Engineer: The target is sugar fermentation stimulation protein B from Gammaproteobacteria: MSDVNSKGSQKKGQLSSTEKNWHRADIIAAIRKQGTTLSELSRQAGLHQRTLYNVLERPWSKAEKIVSDCIGVPVEEIWPERYKSQLMKEK

The starting binder is a nanobody: EVQLVESGGGLVQPGGSLTLSCAASGFTSSIAITAWYRQAPGKKRELVAYITRSGTTEYMKSVKGRFTISRDNAKNSVYLQMNSLRAEDTAVYYCAAIGSADNDLYWGQGTLVTVSS

Predicted complex (target, then binder):
């Protein structure tokens, strides 16, 4: 039981993608693979360069869509836990 | 405009089976999650099961193993197969959906399931 590690086996972290939110590092990497950065997306949206980083910490529909459009993955696949919470609140 | 239309409700004996259908139309973006809720007389509406666009499913504890949610993308429809029905499954069943581009939850009009001898 050496759970001290830093999450080590990330390569099989074939994320169980639809049940857990993507790790913030994976989101940032996916954006960079599209040739841009979260700071640049923030500036392009008319925001301060650090503002869009808040999407990594808490739900924010507009920013989620910006990230989703950038990396080509639907918002509910990047942050499934956020959508699951909405269902549980019962409208 | 968005529409969700449920069908398949009816009267069934305990131990029986029934399949509910939910046909969706009018969504301008793809549907992120489709869910079934139910509401028994005098009770609050409760989430029964949901299925995501990628096919992940979840069920409330009391129906797990008896109910199966599935989707047919070609028909833009979601189904709830209900087996081993019990009297406490009696309720109006509602289909609900969240579109990928927004957080709004859209509702159908409901279909009644009555489980009684």
């Amino acid at each position: 039981m050496s759970d001290v590690n830093s999450k080590g086996s990330q390569k099989k972290g074939q994320l169980s993608s639809t049940e857990k939110n993507w790790h913030r590092a994976d989101i940032i990497a996916a954006i960079r693979k599209q040739g841009t950065t979260l700071s640049e997306l923030s500036r392009q949206a008319g925001l301060h360069q650090r503002t869009l980083y808040n999407v990594l910490e808490r739900p924010w529909s507009k920013a989620e869509k910006i990230v989703s459009d950038c990396i080509g993955v639907p918002v509910e696949e990047i942050w499934p836990e956020r959508y699951k919470s909405q269902l549980m609140k019962e409208k | 405009e968005v529409q969700l239309v449920e069908s398949g409700g009816g009267l069934v004996q305990p131990g029986g089976s029934l399949t509910l259908s939910c046909a969706a139309s009018g969504f301008t973006s793809s549907i992120a999650i489709t869910a079934w809720y139910r509401q028994a007389p005098g009770k609050k509406r409760e989430l029964v099961a949901y299925i995501t666009r990628s096919g992940t499913t979840e069920y409330m504890k009391s129906v797990k193993g008896r109910f199966t949610i599935s989707r047919d993308n070609a028909k833009n429809s979601v189904y709830l197969q209900m087996n081993s029905l019990r009297a406490e499954d009696t309720a109006v069943y509602y289909c609900a959906a969240i579109g990928s581009a927004d957080n709004d939850l859209y509702w159908g009009q409901g279909t009644l399931v009555t489980v009684s001898s």

How does it sit?

Analyst: It has no reliably placed pose. All structures and binding outcomes here are computed rather than measured. Numbering runs sequentially along each chain, without an antibody scheme.

Engineer: What does R53M/E58H do in the binder's CDR2 loop?

Analyst: Neither Arg53 nor Glu58 has an identifiable partner. Replacing both charges weakens the modelled interaction, and with the pose still uncertain, contacts cannot explain why.

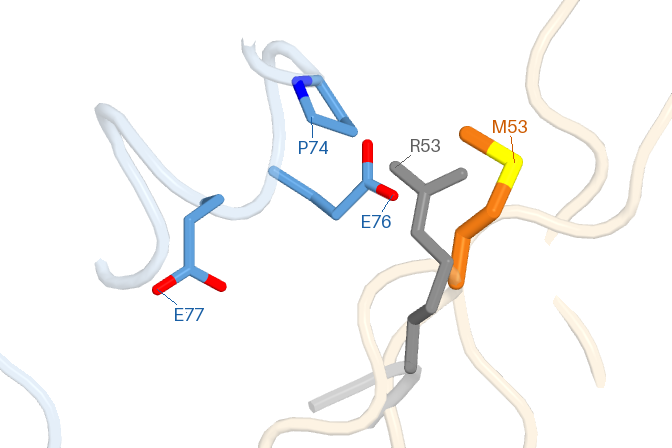
R53M near target Pro74, Glu76 and Glu77, with the old side chain gray, the new one orange and target residues blue. In every panel, a dashed line is a polar contact in that particular model; the description keeps to bonds found in a majority of the models.

Engineer: And I33L/A35I/T52N, across CDR1 and CDR2?

Analyst: These residues also lack dependable contacts. The candidate comes out behind in the prediction and remains unplaced.

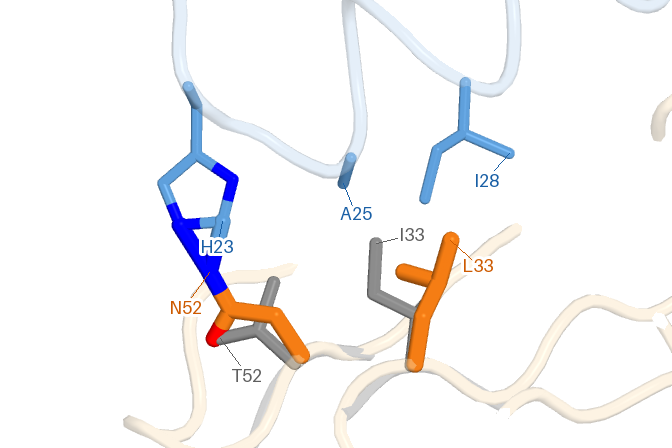
I33L and T52N near target His23, Ala25 and Ile28, with the old binder overlaid on the new pose.

Engineer: What about A32P in CDR1?

Analyst: Ala32 has no clear partner. The prediction is essentially unchanged, and proline does not settle the pose.

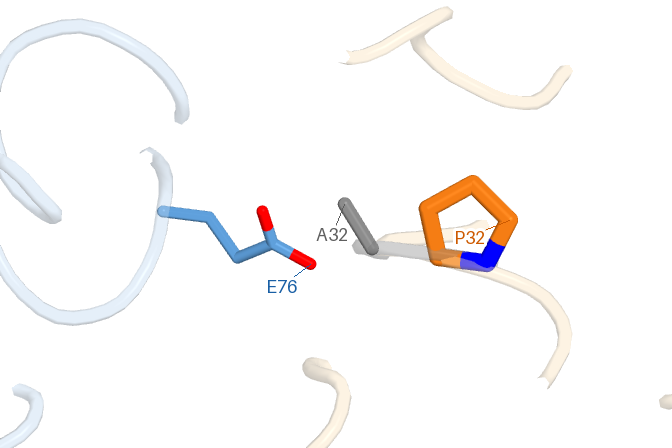
A32P beside target Glu76.

Engineer: And A32N/Y50E/T56H?

Analyst: Contacts for these CDR1 and CDR2 residues are unknown. The modelled interaction gets weaker, with no trustworthy pose to interpret. The starting design remains the baseline.

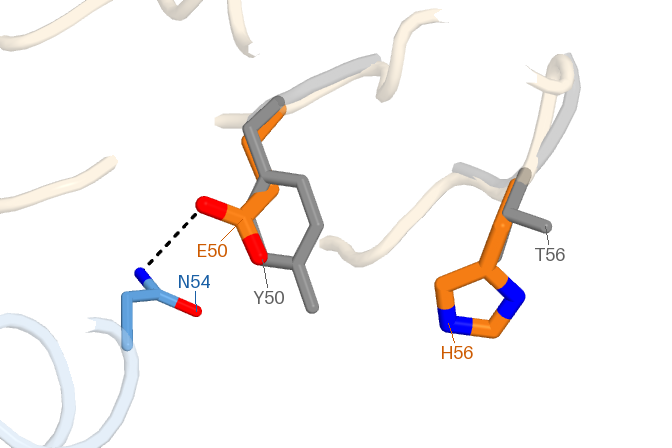
Y50E and T56H near target Asn54, with the old binder overlaid on the new pose.

Engineer: How does I33V/N103F fare?

Analyst: Ile33 in CDR1 and Asn103 in CDR3 have no established partners. This candidate comes out ahead in the prediction and becomes the baseline. A defined pose appears: Val33 rests against target Tyr83 and Leu87, while Phe103 meets target Arg82 and Tyr83 and makes a backbone hydrogen bond to target Gln86. Nonpolar packing along this helix probably helps, though neither change can be credited alone.

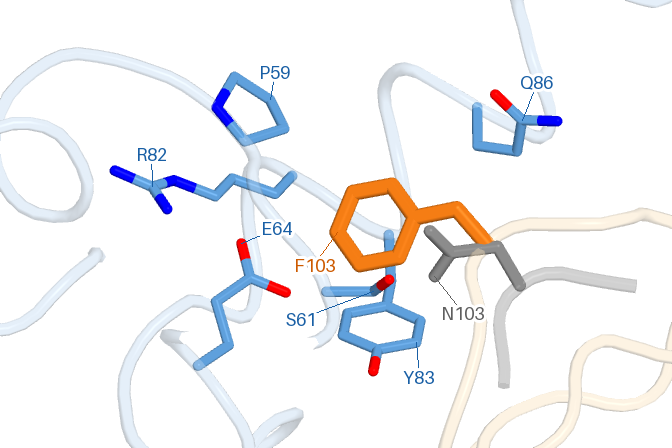
N103F among target residues including Arg82, Tyr83 and Gln86.

Engineer: From there, R53M/S100M?

Analyst: Binder Arg53 lies against target Pro74 and forms a salt bridge with target Glu76. Ser100 in CDR3 grazes target Val75, Glu76 and Tyr83. The modelled interaction weakens and the pose becomes uncertain. Losing the charge pair is a plausible cause, but S100M may contribute.

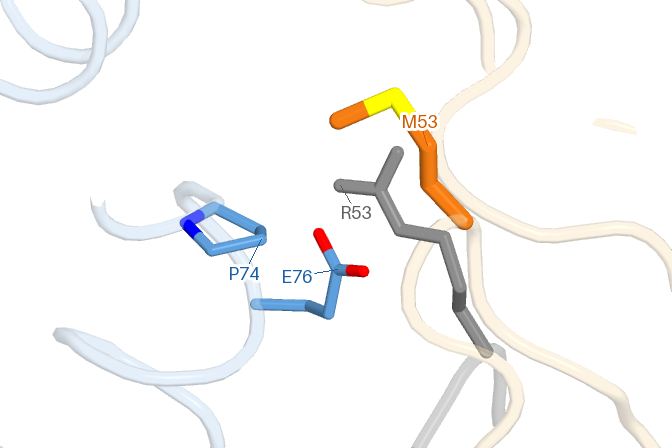
R53M beside target Pro74 and Glu76.

Engineer: What about L105P?

Analyst: Leu105 in CDR3 leans on target Glu90. The candidate falls far behind in the prediction, with no reliable pose. Proline removes a backbone hydrogen-bond donor and restricts the chain, which may distort the loop.

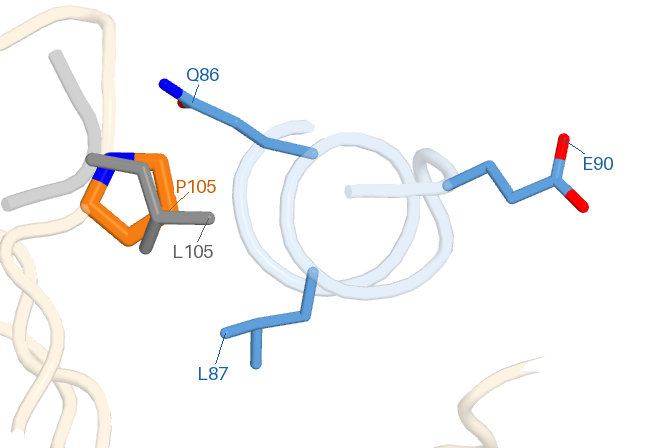
L105P near target Gln86, Leu87 and Glu90.

Engineer: And A32P on this baseline?

Analyst: Binder Ala32 now touches target Glu76 and Tyr83. The modelled interaction gets stronger, so the change stays. Pro32 keeps both partners while the pose shifts, shedding some contacts, including binder Arg53's with target Pro74. Proline may steady CDR1 in a way that pays off only once the binder has a defined site.

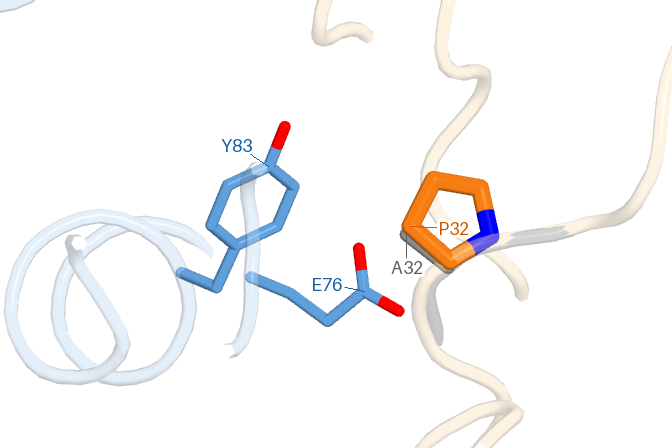
A32P beside target Glu76 and Tyr83.

Engineer: What does I98L/G99V/F103D do in CDR3?

Analyst: Ile98 sits against target Tyr83, Gln86 and Leu87, Gly99 has no steady partner, and Phe103 covers target Arg82, Tyr83 and Gln86. The candidate comes out ahead in the prediction, and all three changes carry forward.

Leu98 keeps the same partners, Val99 brushes target Tyr83, and Asp103 retains only the backbone bond to target Gln86. The pose shifts, bringing binder Ala101 onto target Arg82 and Tyr83 and letting binder Asp102 hydrogen-bond to the backbone of target Ser61. The loop may simply seat better, without needing the aromatic ring.

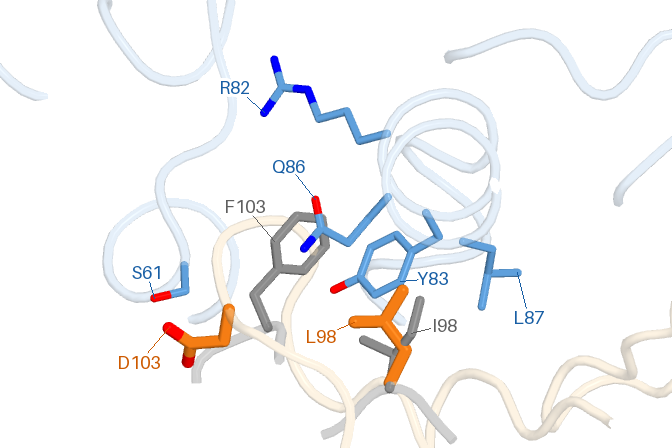
I98L and F103D with target Ser61, Arg82, Tyr83, Gln86 and Leu87.

Engineer: And A101M?

Analyst: Ala101 in CDR3 contacts target Arg82 and Tyr83. The modelled interaction gets weaker. Methionine additionally reaches target Glu64 and Glu76, but binder Pro32 loses its packing, suggesting that the long side chain crowds CDR1.

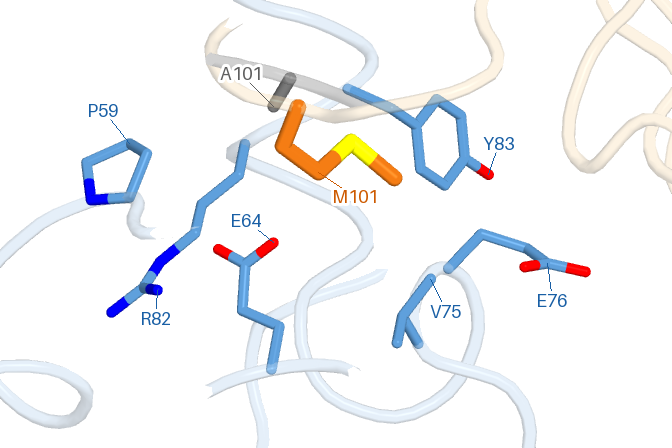
A101M among target residues including Glu64, Glu76, Arg82 and Tyr83.

Engineer: How about L98I/A101Q?

Analyst: Binder Leu98 touches target Tyr83, Gln86 and Leu87, with Ala101 sharing that tyrosine. This comes out far behind in the prediction. Ile98 keeps those partners, while Gln101 hydrogen-bonds to target Glu64 and Gln86 but leaves target Arg82. The contacts do not readily explain so large a drop, though burying a polar amide may cost more than its bonds return.

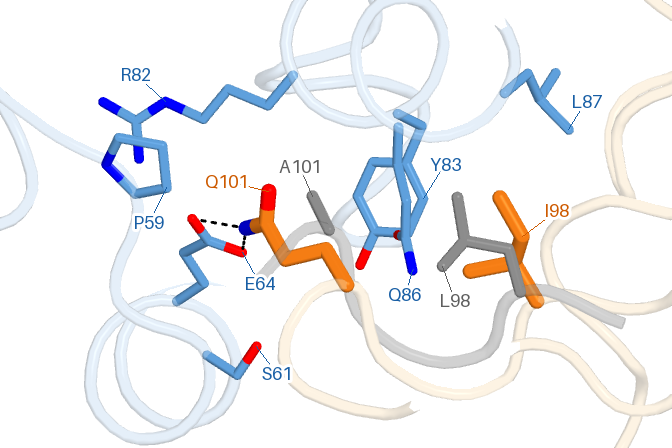
A101Q and L98I with target residues including Glu64, Tyr83, Gln86 and Leu87.

Engineer: What about Y50E alone?

Analyst: Tyr50 in CDR2 rests on target Leu87. The modelled interaction becomes much weaker, and the placement turns doubtful. A carboxylate is probably a poor substitute for an aromatic ring against leucine.

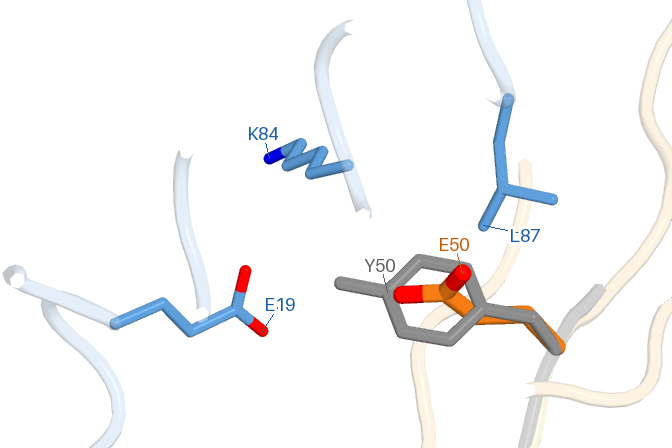
Y50E overlaid on the earlier pose, near target Glu19, Lys84 and Leu87.

Engineer: And Y50I/R53Q/D103S?

Analyst: The original residues engage target Leu87, Glu76 and Gln86, respectively. The prediction puts this candidate far behind. All three partners remain, but Gln53 offers hydrogen bonds in place of the salt bridge. The missing charge may matter, as may the smaller side chain at binder position 50.

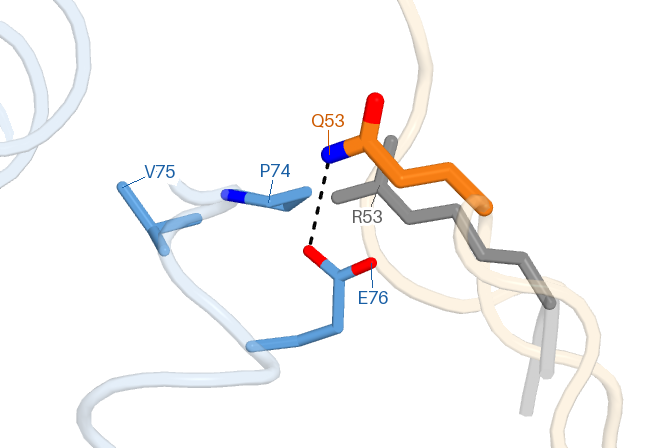
R53Q beside target Pro74, Val75 and Glu76.

Engineer: What happens with P32N/V99W?

Analyst: Binder Pro32 lies against target Glu76 and Tyr83, and Val99 skims that tyrosine. The modelled interaction weakens sharply. Asn32 makes only glancing contacts, tryptophan adds no real packing, and binder Arg53 loses its packing against target Glu76. A looser CDR1 could be responsible.

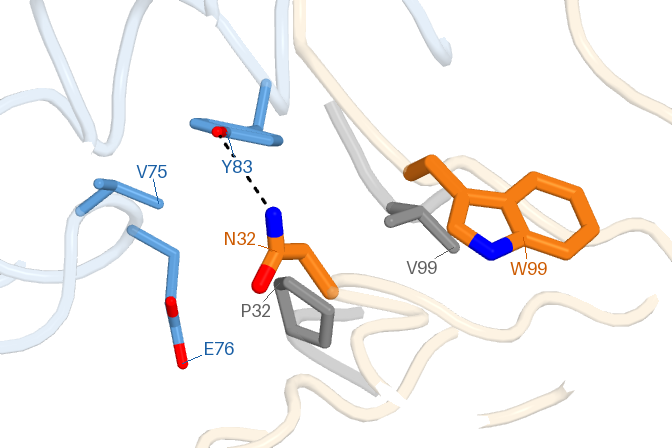
P32N and V99W near target Val75, Glu76 and Tyr83.

Engineer: And P32Y/L98H/D104M?

Analyst: Binder Pro32 and Leu98 both touch target Tyr83, while Asp104 in CDR3 sits near the like charge of target Glu90. The candidate lands far behind in the prediction and has no dependable pose. Any relief of repulsion is presumably outweighed by bulk at binder position 32 or polarity at 98.

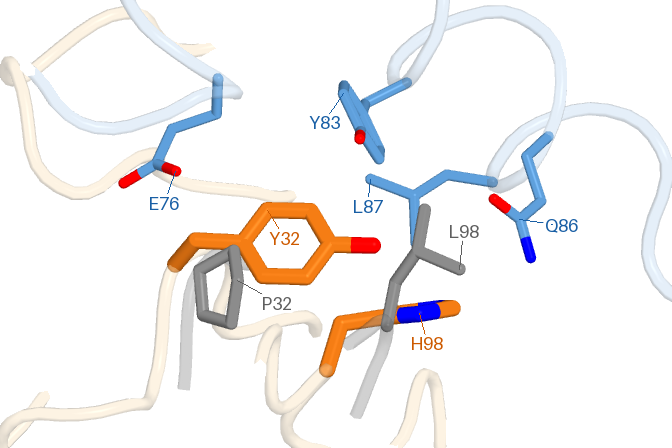
L98H and P32Y with target Glu76, Tyr83, Gln86 and Leu87.

Engineer: How does A101Y do?

Analyst: It replaces the methyl group lying against target Arg82 and Tyr83. The modelled interaction gets weaker. Tyr101 hydrogen-bonds to target Glu64 and the backbone of target Trp60 and Ser61. However, binder Asp102 loses its packing and backbone bond with that serine, and binder Pro32 leaves target Tyr83. The ring seems to gain contacts at its neighbours' expense.

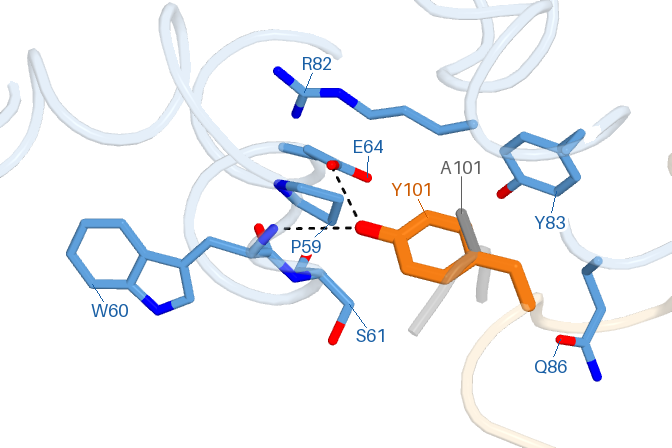
A101Y among target residues including Trp60, Ser61, Glu64 and Tyr83.

Engineer: What about R53F/L98A?

Analyst: Binder Arg53 pairs with target Glu76, and binder Leu98 covers target Tyr83, Gln86 and Leu87. This comes out behind in the prediction. Phe53 makes only a backbone hydrogen bond to the glutamate, and Ala98 scarcely reaches the helix. Lost charge pairing and thinner packing probably both contribute.

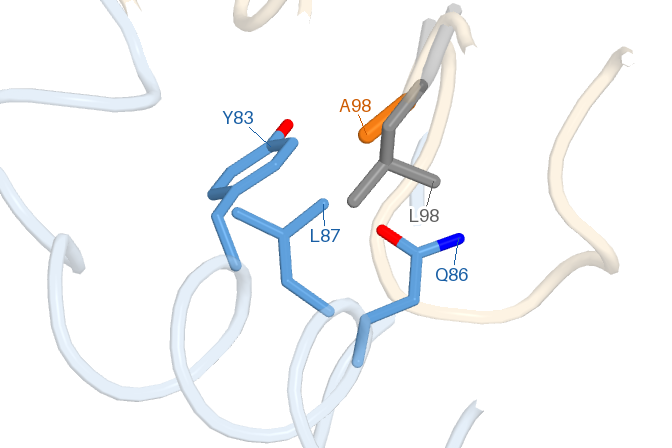
L98A beside target Tyr83, Gln86 and Leu87.

Engineer: And P32N/V99M?

Analyst: Again, the proline meets target Glu76 and Tyr83, and the valine grazes the latter. The modelled interaction is far weaker. Asn32 holds only the tyrosine, Met99 stays peripheral, and binder Arg53 again loses packing. Two similar outcomes cast suspicion on P32N, although neither isolates it.

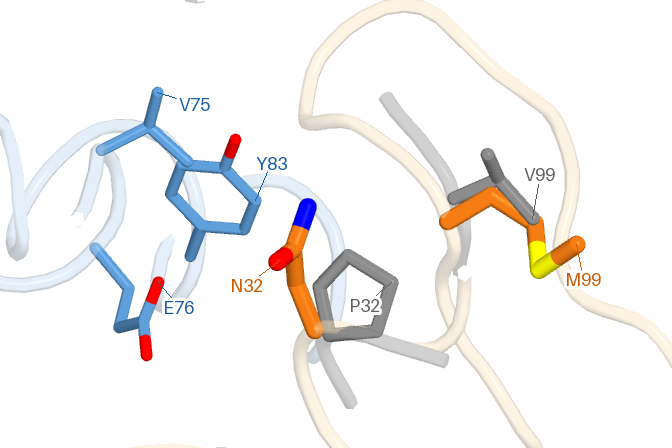
P32N and V99M near target Val75, Glu76 and Tyr83.

Engineer: What does V99L/A101V do?

Analyst: Binder Val99 brushes target Tyr83, while binder Ala101 rests on target Arg82 and Tyr83. The candidate comes out ahead in the prediction and becomes the baseline. Val101 keeps both partners and adds target Pro59, Ser61 and Glu64, whereas Leu99 has no steady contact. Binder Tyr50 and Glu58 gain packing against target Lys84, though Pro32 slips off target Tyr83. Compact valine plausibly fills space that suits longer side chains less well, but Leu99 could help indirectly.

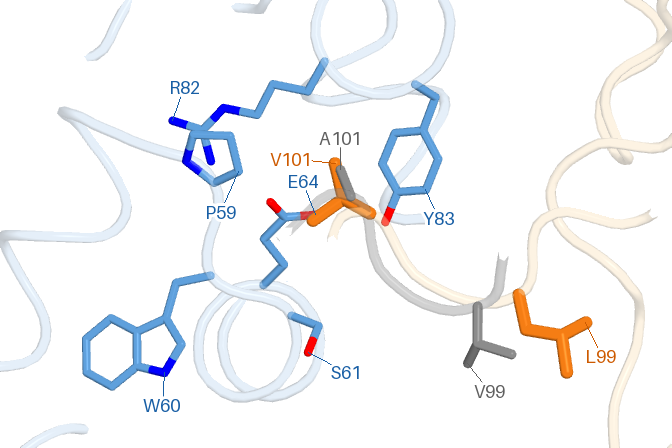
A101V and V99L with target residues including Pro59, Ser61, Glu64, Arg82 and Tyr83.

Engineer: Which design is best overall?

Analyst: That one, carrying A32P/I33V/I98L/G99L/A101V/N103D. It is far ahead of the start in the prediction, with a confidently modelled interface.

Its sequence is: EVQLVESGGGLVQPGGSLTLSCAASGFTSSIPVTAWYRQAPGKKRELVAYITRSGTTEYMKSVKGRFTISRDNAKNSVYLQMNSLRAEDTAVYYCAALLSVDDDLYWGQGTLVTVSS

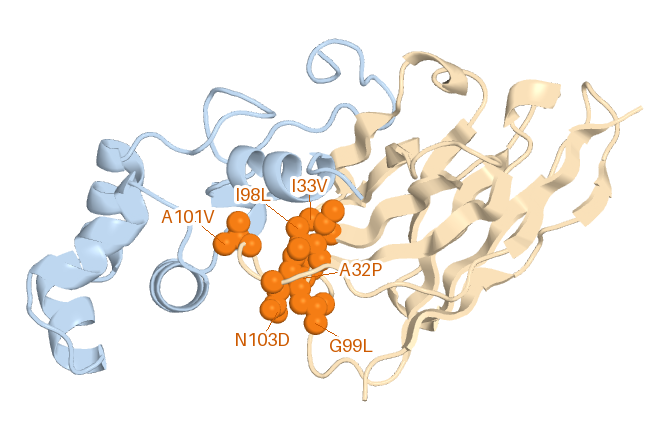
The whole final complex, with the target pale blue, the binder pale orange and side chains that differ from the start as orange spheres.

Engineer: So what does this target want from a binder?

Analyst: The predictions favor nonpolar cover around target Tyr83 and Leu87, supplied by binder Val33, Leu98 and aromatic Tyr50. They also favor proline at binder position 32 and a compact hydrophobic residue at 101.

Around that core, they favor complementary charges, with binder Arg53 pairing with target Glu76. The final model also pairs binder Glu58 with target Lys84 and framework Lys44 with target Glu90. Binder Asp102 hydrogen-bonds to target Ser61, and position 103 holds target Gln86 through a backbone bond. The binder's framework Tyr37, Leu47 and Trp107, together with Leu105, extend the packing to target Met88 and Lys91.

In the binder, the predictions disfavor glutamate at 50, proline at 105 and long or bulky side chains at 101, even when these add contacts. Candidates that replace Pro32, Arg53 or Leu98 also fall behind, though always with other changes alongside.